Side-chain replacements in a minibinder against an archaeal exosome protein

The target is an exosome protein from Nitrososphaerota, or possibly one domain of it. The site spans several strands and their neighbouring loops, which mix hydrophobic and charged side chains.

Target sequence: MRVLSVTARAICHATEDEGKVLKALENVLGSIDGARLRREQLTGHYGDPIRLFTLELLDEDKARAVLENLKRSLSVPEKLTLVSEAFEDKGGEGILYVRLDKQCAYLGRLKLSERDAIRLEVRIVGSLDDLKEEMGVQ

Starting design, an 84-residue helical minibinder: MSEFEKVAEDAVKAAVLLIKYGGMTPKEAYDFMKRQYKEHGNLGASKEVMEKIAKERGVSEEELVEEYMKILLNHPKFKKYLEN

Folding the sequences together gives this model.
Amino acid sequence: MRVLSVTARAICHATEDEGKVLKALENVLGSIDGARLRREQLTGHYGDPIRLFTLELLDEDKARAVLENLKRSLSVPEKLTLVSEAFEDKGGEGILYVRLDKQCAYLGRLKLSERDAIRLEVRIVGSLDDLKEEMGVQ
Amino acid sequence: MSEFEKVAEDAVKAAVLLIKYGGMTPKEAYDFMKRQYKEHGNLGASKEVMEKIAKERGVSEEELVEEYMKILLNHPKFKKYLEN
């Protein structure tokens, strides 16, 4: 099984510290050296922007390290949720969609969350069975 | 442009940005905007602005949010993503 890339996205609300949101993203990705950062901003009529950060990690060794960190850091029930519900299997390749708590990530912990999460797309060459074996949740 | 219209316009722009660049489905973007209205106000508007708009329109804040969500759902720029 190969891990081709990881795309990570997070919203930075007007009330949030940009540096803390970027730190949370870095903690999830491990190393952002060589990662491609894209910033999108919408400033509404009231002047309080919504900011979106996108980081693309195209280095396969670093992308694999993200998946290894998920394996190490998530609980068994969380890993079971990912392989059962979060993998878009396309027969020999797919995308694993992971949503992580921003505050836990800032603190260096990984925890699945559906609210205002860091949104990962992990691009994989392999089957669902390969992913289950990799995650140790057969 | 009224404050009501400014809030509605900002919401459409935010929802589209979240779909195009944020990796959200139209349903996720819709639910996100509804939560934003309920928990943080709209995009950048304070709770005080929402209260002012509701009072000026003679509706509750809950009714105002329902109005904004209907506007979003039916807006051509957002609606095109729902037609899949």

All structures and changes in binding described here are predicted, not measured. Each step modifies the best design so far, the incumbent, and is compared with it.

Step 1 combines R35→K and L72→F. Binder R35 lies near the like-charged target R115, while L72 in helix 4 has no steady contact. By the model's reckoning, the variant is a much weaker binder than the incumbent. No reliable pose emerges to show which replacement is responsible.

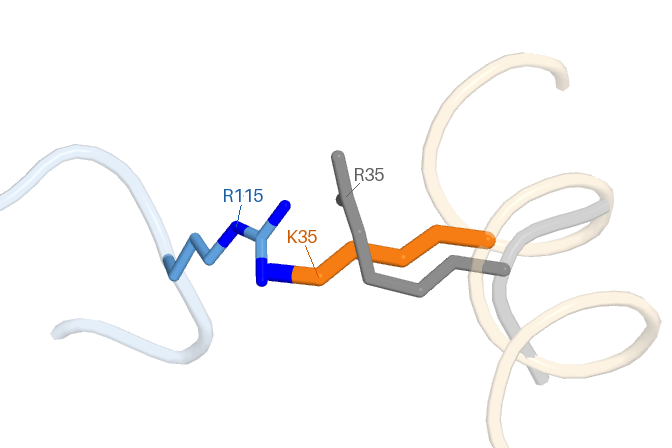
R35→K near target R115, overlaid on the incumbent's pose, with the old side chain gray, the new one orange and target residues blue. Dashes in these pictures mark polar contacts in a single prediction; the description keeps to bonds found in a majority of the models.

Step 2 makes K6→R and Y21→H in helix 1. K6 rests against target H45 and Y46, while Y21 touches target E40 and hydrogen-bonds through its backbone to target R9. After these replacements, the binder is expected to show a large loss in affinity. Its placement is uncertain, leaving the cause open.

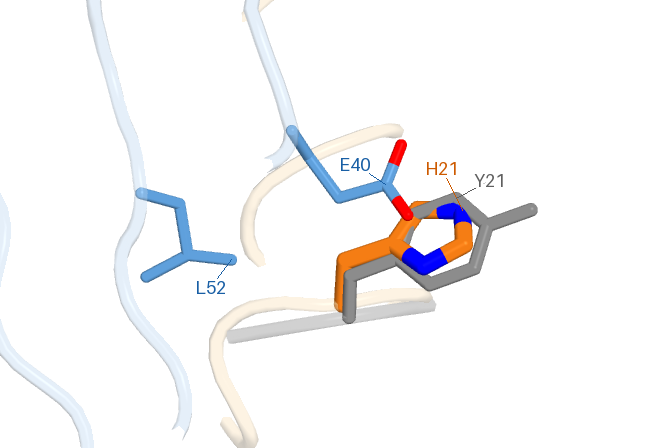
Y21→H near target E40 and L52, overlaid on the incumbent's pose.

Step 3 pairs F32→V in helix 2 with L43→V in the following loop. F32 covers target I11 and H13, and L43 meets target I50. The pair seems to diminish predicted affinity sharply. There is no dependable pose, but the shorter valines may fill this surface less well.

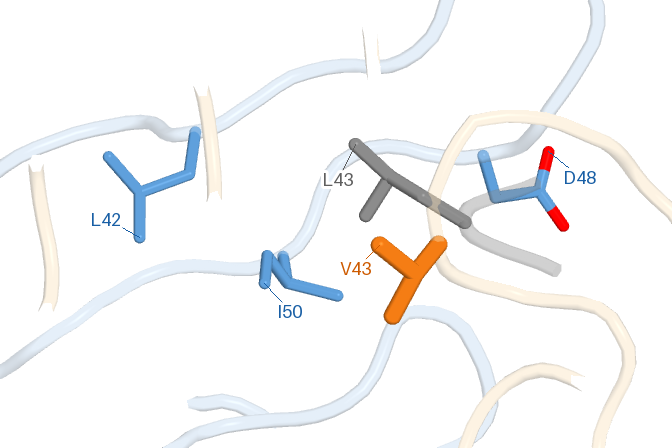
L43→V beside target L42, D48 and I50.

Step 4 changes helix 1 by K13→M and G22→L. K13 lies against target L42, and G22 grazes target R9, L52 and R119. What follows for modelled binding is severe impairment. The complex is poorly defined, though leucine might crowd a space that glycine leaves free.

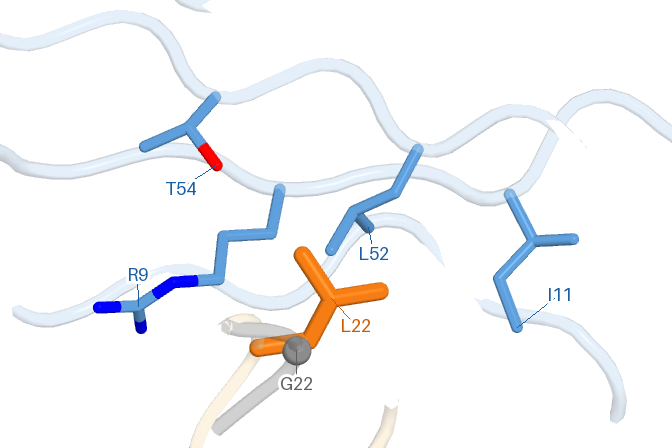
G22→L near target R9, I11, L52 and T54, overlaid on the incumbent's pose.

Step 5 introduces M1→L, D10→K and F32→E. M1 brushes target H45, D10 hydrogen-bonds to that histidine's backbone and side chain, and F32 covers target I11 and H13. The model rates the variant a far weaker binder and cannot place it reliably. Reversing the charge at 10 and putting a carboxylate on a hydrophobic surface are both plausible costs.

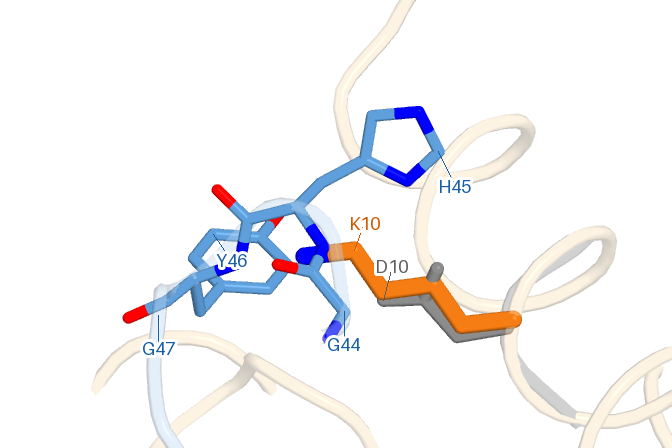
D10→K near target G44, H45, Y46 and G47, overlaid on the incumbent's pose.

Step 6 makes Y21→E, F32→L and G44→I. Y21 contacts target R9 and E40, F32 covers target I11 and H13, and the binder's loop residue G44 skims target Y46. The binder is predicted to gain affinity and becomes the incumbent. I44 and binder N42 now form backbone hydrogen bonds with target G47 and D48, respectively, although binder A45 leaves target Y46. E21 keeps the backbone bond to target R9 but faces the like-charged E40, and L32 hardly reaches target I11. The loop pairing may outweigh these drawbacks, though no replacement is isolated.

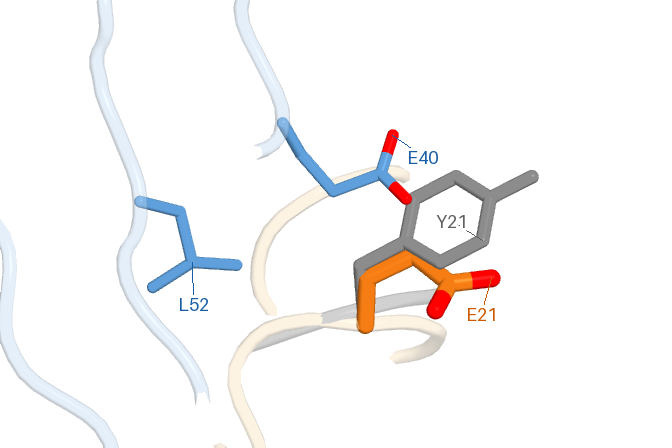
Y21→E beside target E40 and L52.

Step 7 applies E21→S, next to target E40, and L32→F, at the marginal contact with target I11. These seem to enhance predicted affinity, and both are carried forward. S21 hydrogen-bonds to target E40, and F32 again covers target I11 and H13. Binder Q36 and H40 also engage H13, and L18 reaches target L42, while some contacts with target H45 lapse. Relieved repulsion and restored aromatic packing could both contribute.

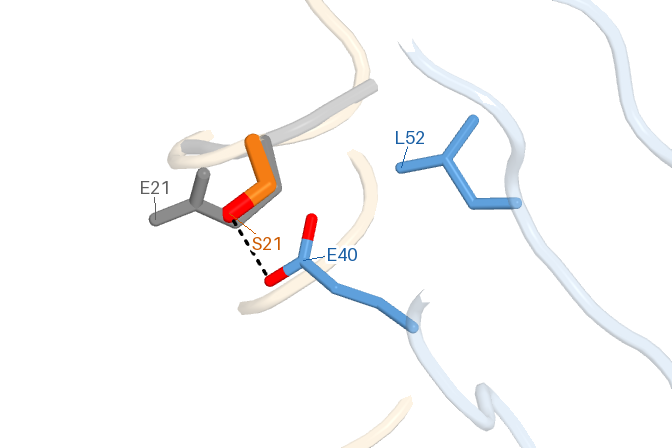
E21→S beside target E40 and L52.

Step 8 changes the binder by Y37→F and L43→V. Y37 in helix 2 has no lasting target contact, whereas L43 sits against target L42, T43 and I50. The computed result is greatly impaired binding. Without a trustworthy pose, contacts cannot explain it.

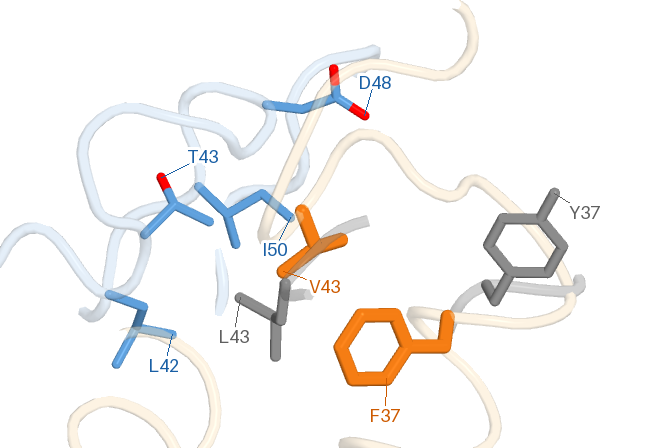
L43→V and Y37→F with target L42, T43, D48 and I50, overlaid on the incumbent's pose.

Step 9 makes Q36→E and I44→P. Q36 hydrogen-bonds to target H13, and I44 by now lacks a steady partner. By the model's reckoning, this is a stronger binder, and it becomes the incumbent. E36 keeps the bond and adds packing against target I50, while P44 only brushes target Y46. Binder F32 reaches target L42, and binder N42 engages target G47 and D48. Proline may stiffen the loop, or glutamate may suit the histidine better, but their effects are not separated.

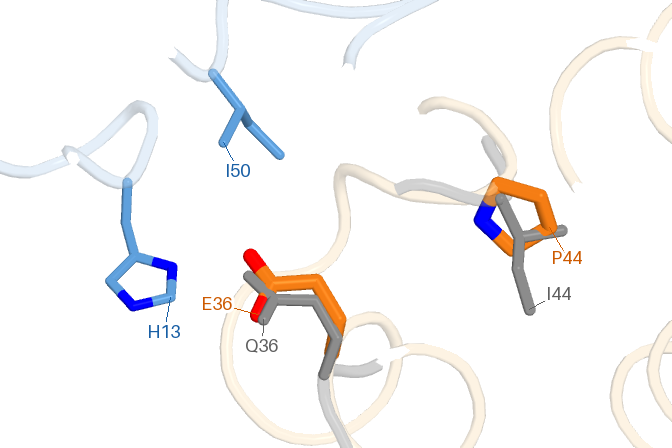
Q36→E and I44→P with target H13 and I50.

Step 10 combines D10→I and G23→D. D10 hydrogen-bonds to target H45, and the backbone of loop residue G23 bonds to target R119. Afterwards, the binder is expected to show a large loss in affinity. No pose is reliable, but isoleucine cannot supply side-chain hydrogen bonds, and aspartate may strain a turn suited to glycine.

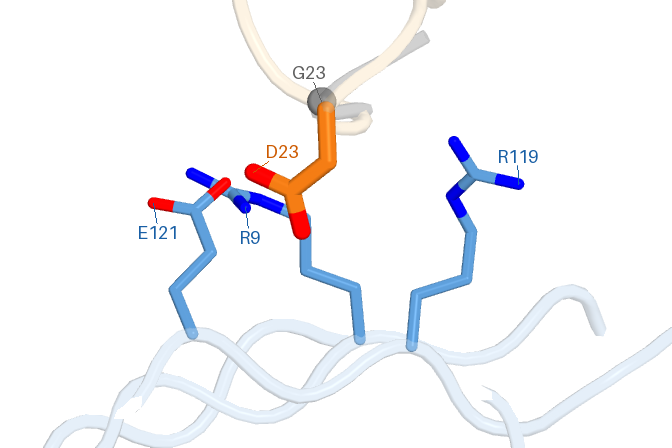
G23→D near target R9, R119 and E121, overlaid on the incumbent's pose.

Step 11 pairs S21→R with L43→V. S21 bonds to target R9 and E40, and L43 rests on target I50. The pair seems to diminish predicted affinity greatly. R21 forms a salt bridge with target E40 but approaches the positive target R38. V43 has no steady contact, and binder F32 loses target L42. Repulsion and lost packing may outweigh the bridge.

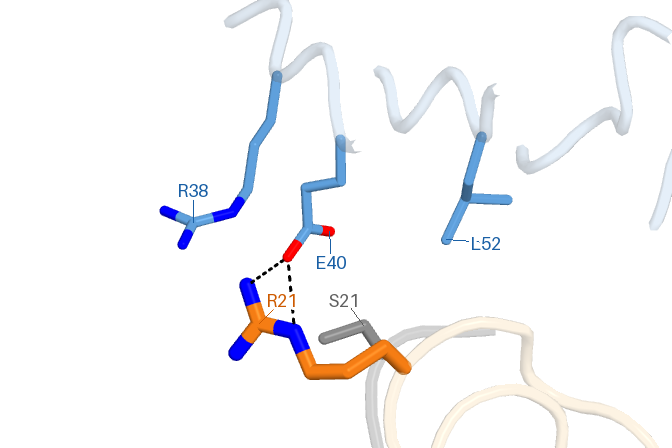
S21→R beside target R38, E40 and L52.

Step 12 repeats S21→R and L43→V and adds S46→K, at a loop residue whose backbone bonds to that of target Y46. What follows for modelled binding is severe impairment. R21 again lies near both target E40 and R38. V43 makes a backbone bond to target G47, but K46 has no stable partner, and binder K6 and V7 leave target Y46, suggesting a loosened hold on that loop.

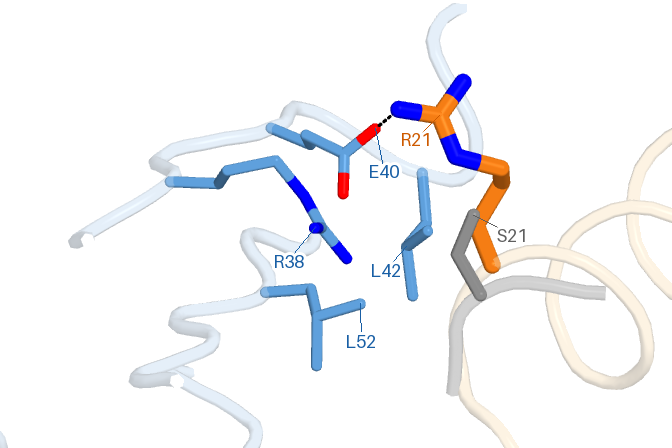
S21→R beside target R38, E40, L42 and L52.

Step 13 makes only L43→V and S46→K, at the contacts with target I50 and Y46. The model rates the variant about as good a binder as the incumbent, which stays. V43 merely grazes target T43 and I50, while K46 keeps the backbone bond and touches target D48, perhaps compensating. Comparison with step 12 points to S21→R as the costly replacement there.

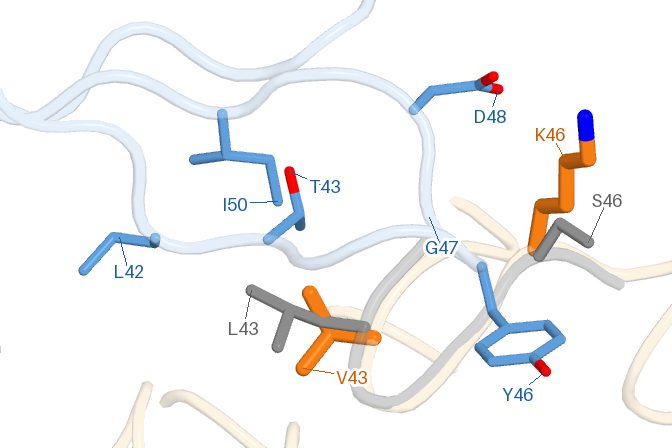
S46→K and L43→V with target T43, Y46, D48 and I50.

Step 14 combines S21→R, Y37→F and S46→K. S21 bonds to target R9 and E40, S46 bonds to target Y46, and Y37 has no steady contact. The binder is expected to lose affinity. K46 forms a salt bridge with target D48 and R21 with target E40, but R21 again nears target R38. Binder F32 and H40 lose target L42 and H13, respectively, so the bulky arginine may be disturbing the wider interface.

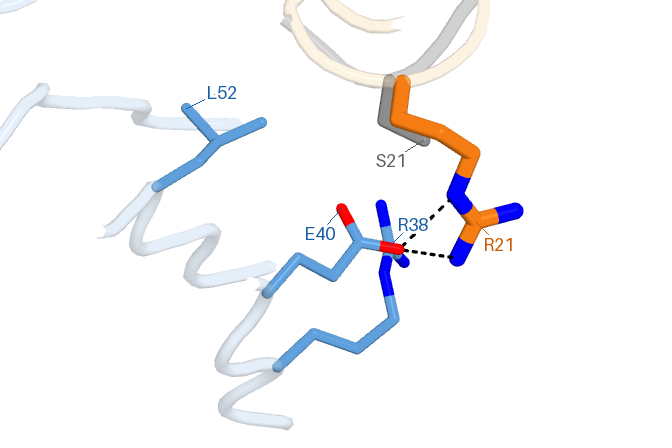
S21→R with target R38, E40 and L52.

Step 15 makes D10→N and L18→F in helix 1, where D10 bonds to target H45 and L18 touches target L42. These seem to diminish predicted affinity sharply. The pose is uncertain, and either the lost charge or the added bulk could be responsible.

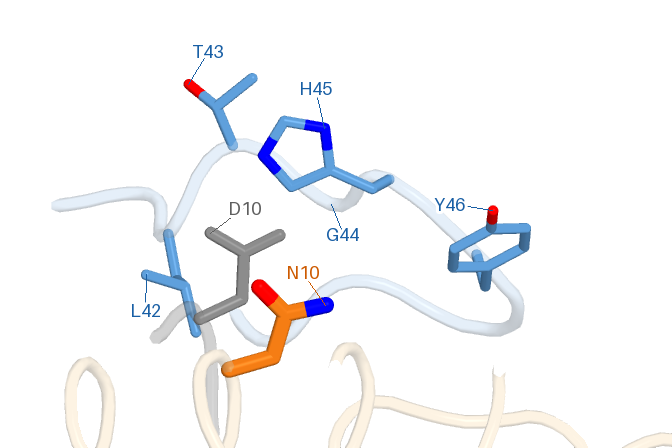
D10→N beside target G44, H45 and Y46.

Step 16 changes the binder by M24→E and R35→K. Loop residue M24 skims target R119, and R35 lies against target R115. The computed result is greatly impaired binding. E24 gains a salt bridge with target R119, but binder G23 loses its backbone bond there and H40 leaves target H13. K35 remains near the like charge without arginine's packing. These losses probably exceed the gain.

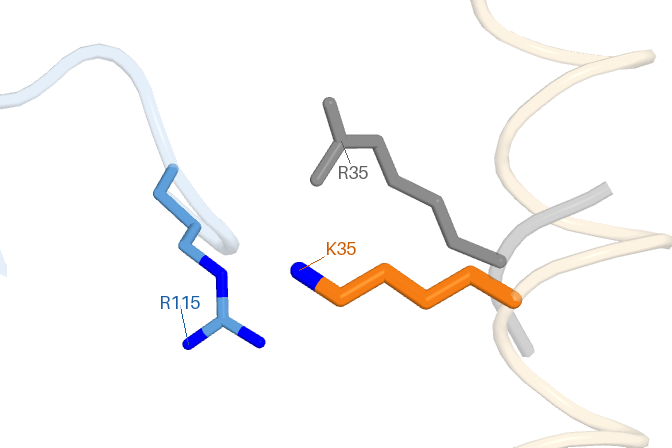
R35→K beside target R115.

The best design is that of step 9, which carries Y21→S, Q36→E and G44→P and is predicted to bind far better than the start, with a confidently modelled interface.

Final sequence: MSEFEKVAEDAVKAAVLLIKSGGMTPKEAYDFMKREYKEHGNLPASKEVMEKIAKERGVSEEELVEEYMKILLNHPKFKKYLEN

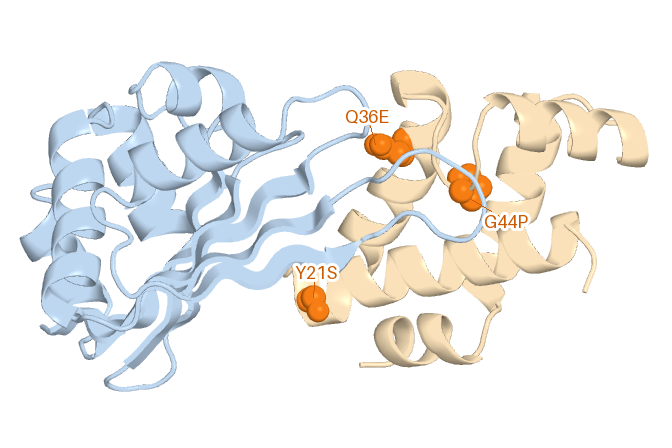
The final complex, with the target pale blue, the binder pale orange and side chains that differ from the start as orange spheres.

The predictions favor a binder with an aromatic F32 over target I11, H13 and L42, supported by leucines at 17, 18 and 43. Around this core they favor a small hydrogen-bonding residue at 21 for target E40, and carboxylates at 10 and 36 for target H45 and H13. Binder E28 and E39, never varied, pair with target R99, R119 and R115. Hydrogen bonds involving the backbone link binder G23, N42 and S46 to target R119, D48 and Y46, and proline is accommodated at binder position 44.

The clearest thing to avoid is arginine at 21, whose salt bridge brings no predicted gain. Every variant replacing binder D10, G22, G23 or R35 also fares much worse in the predictions, although always alongside other replacements.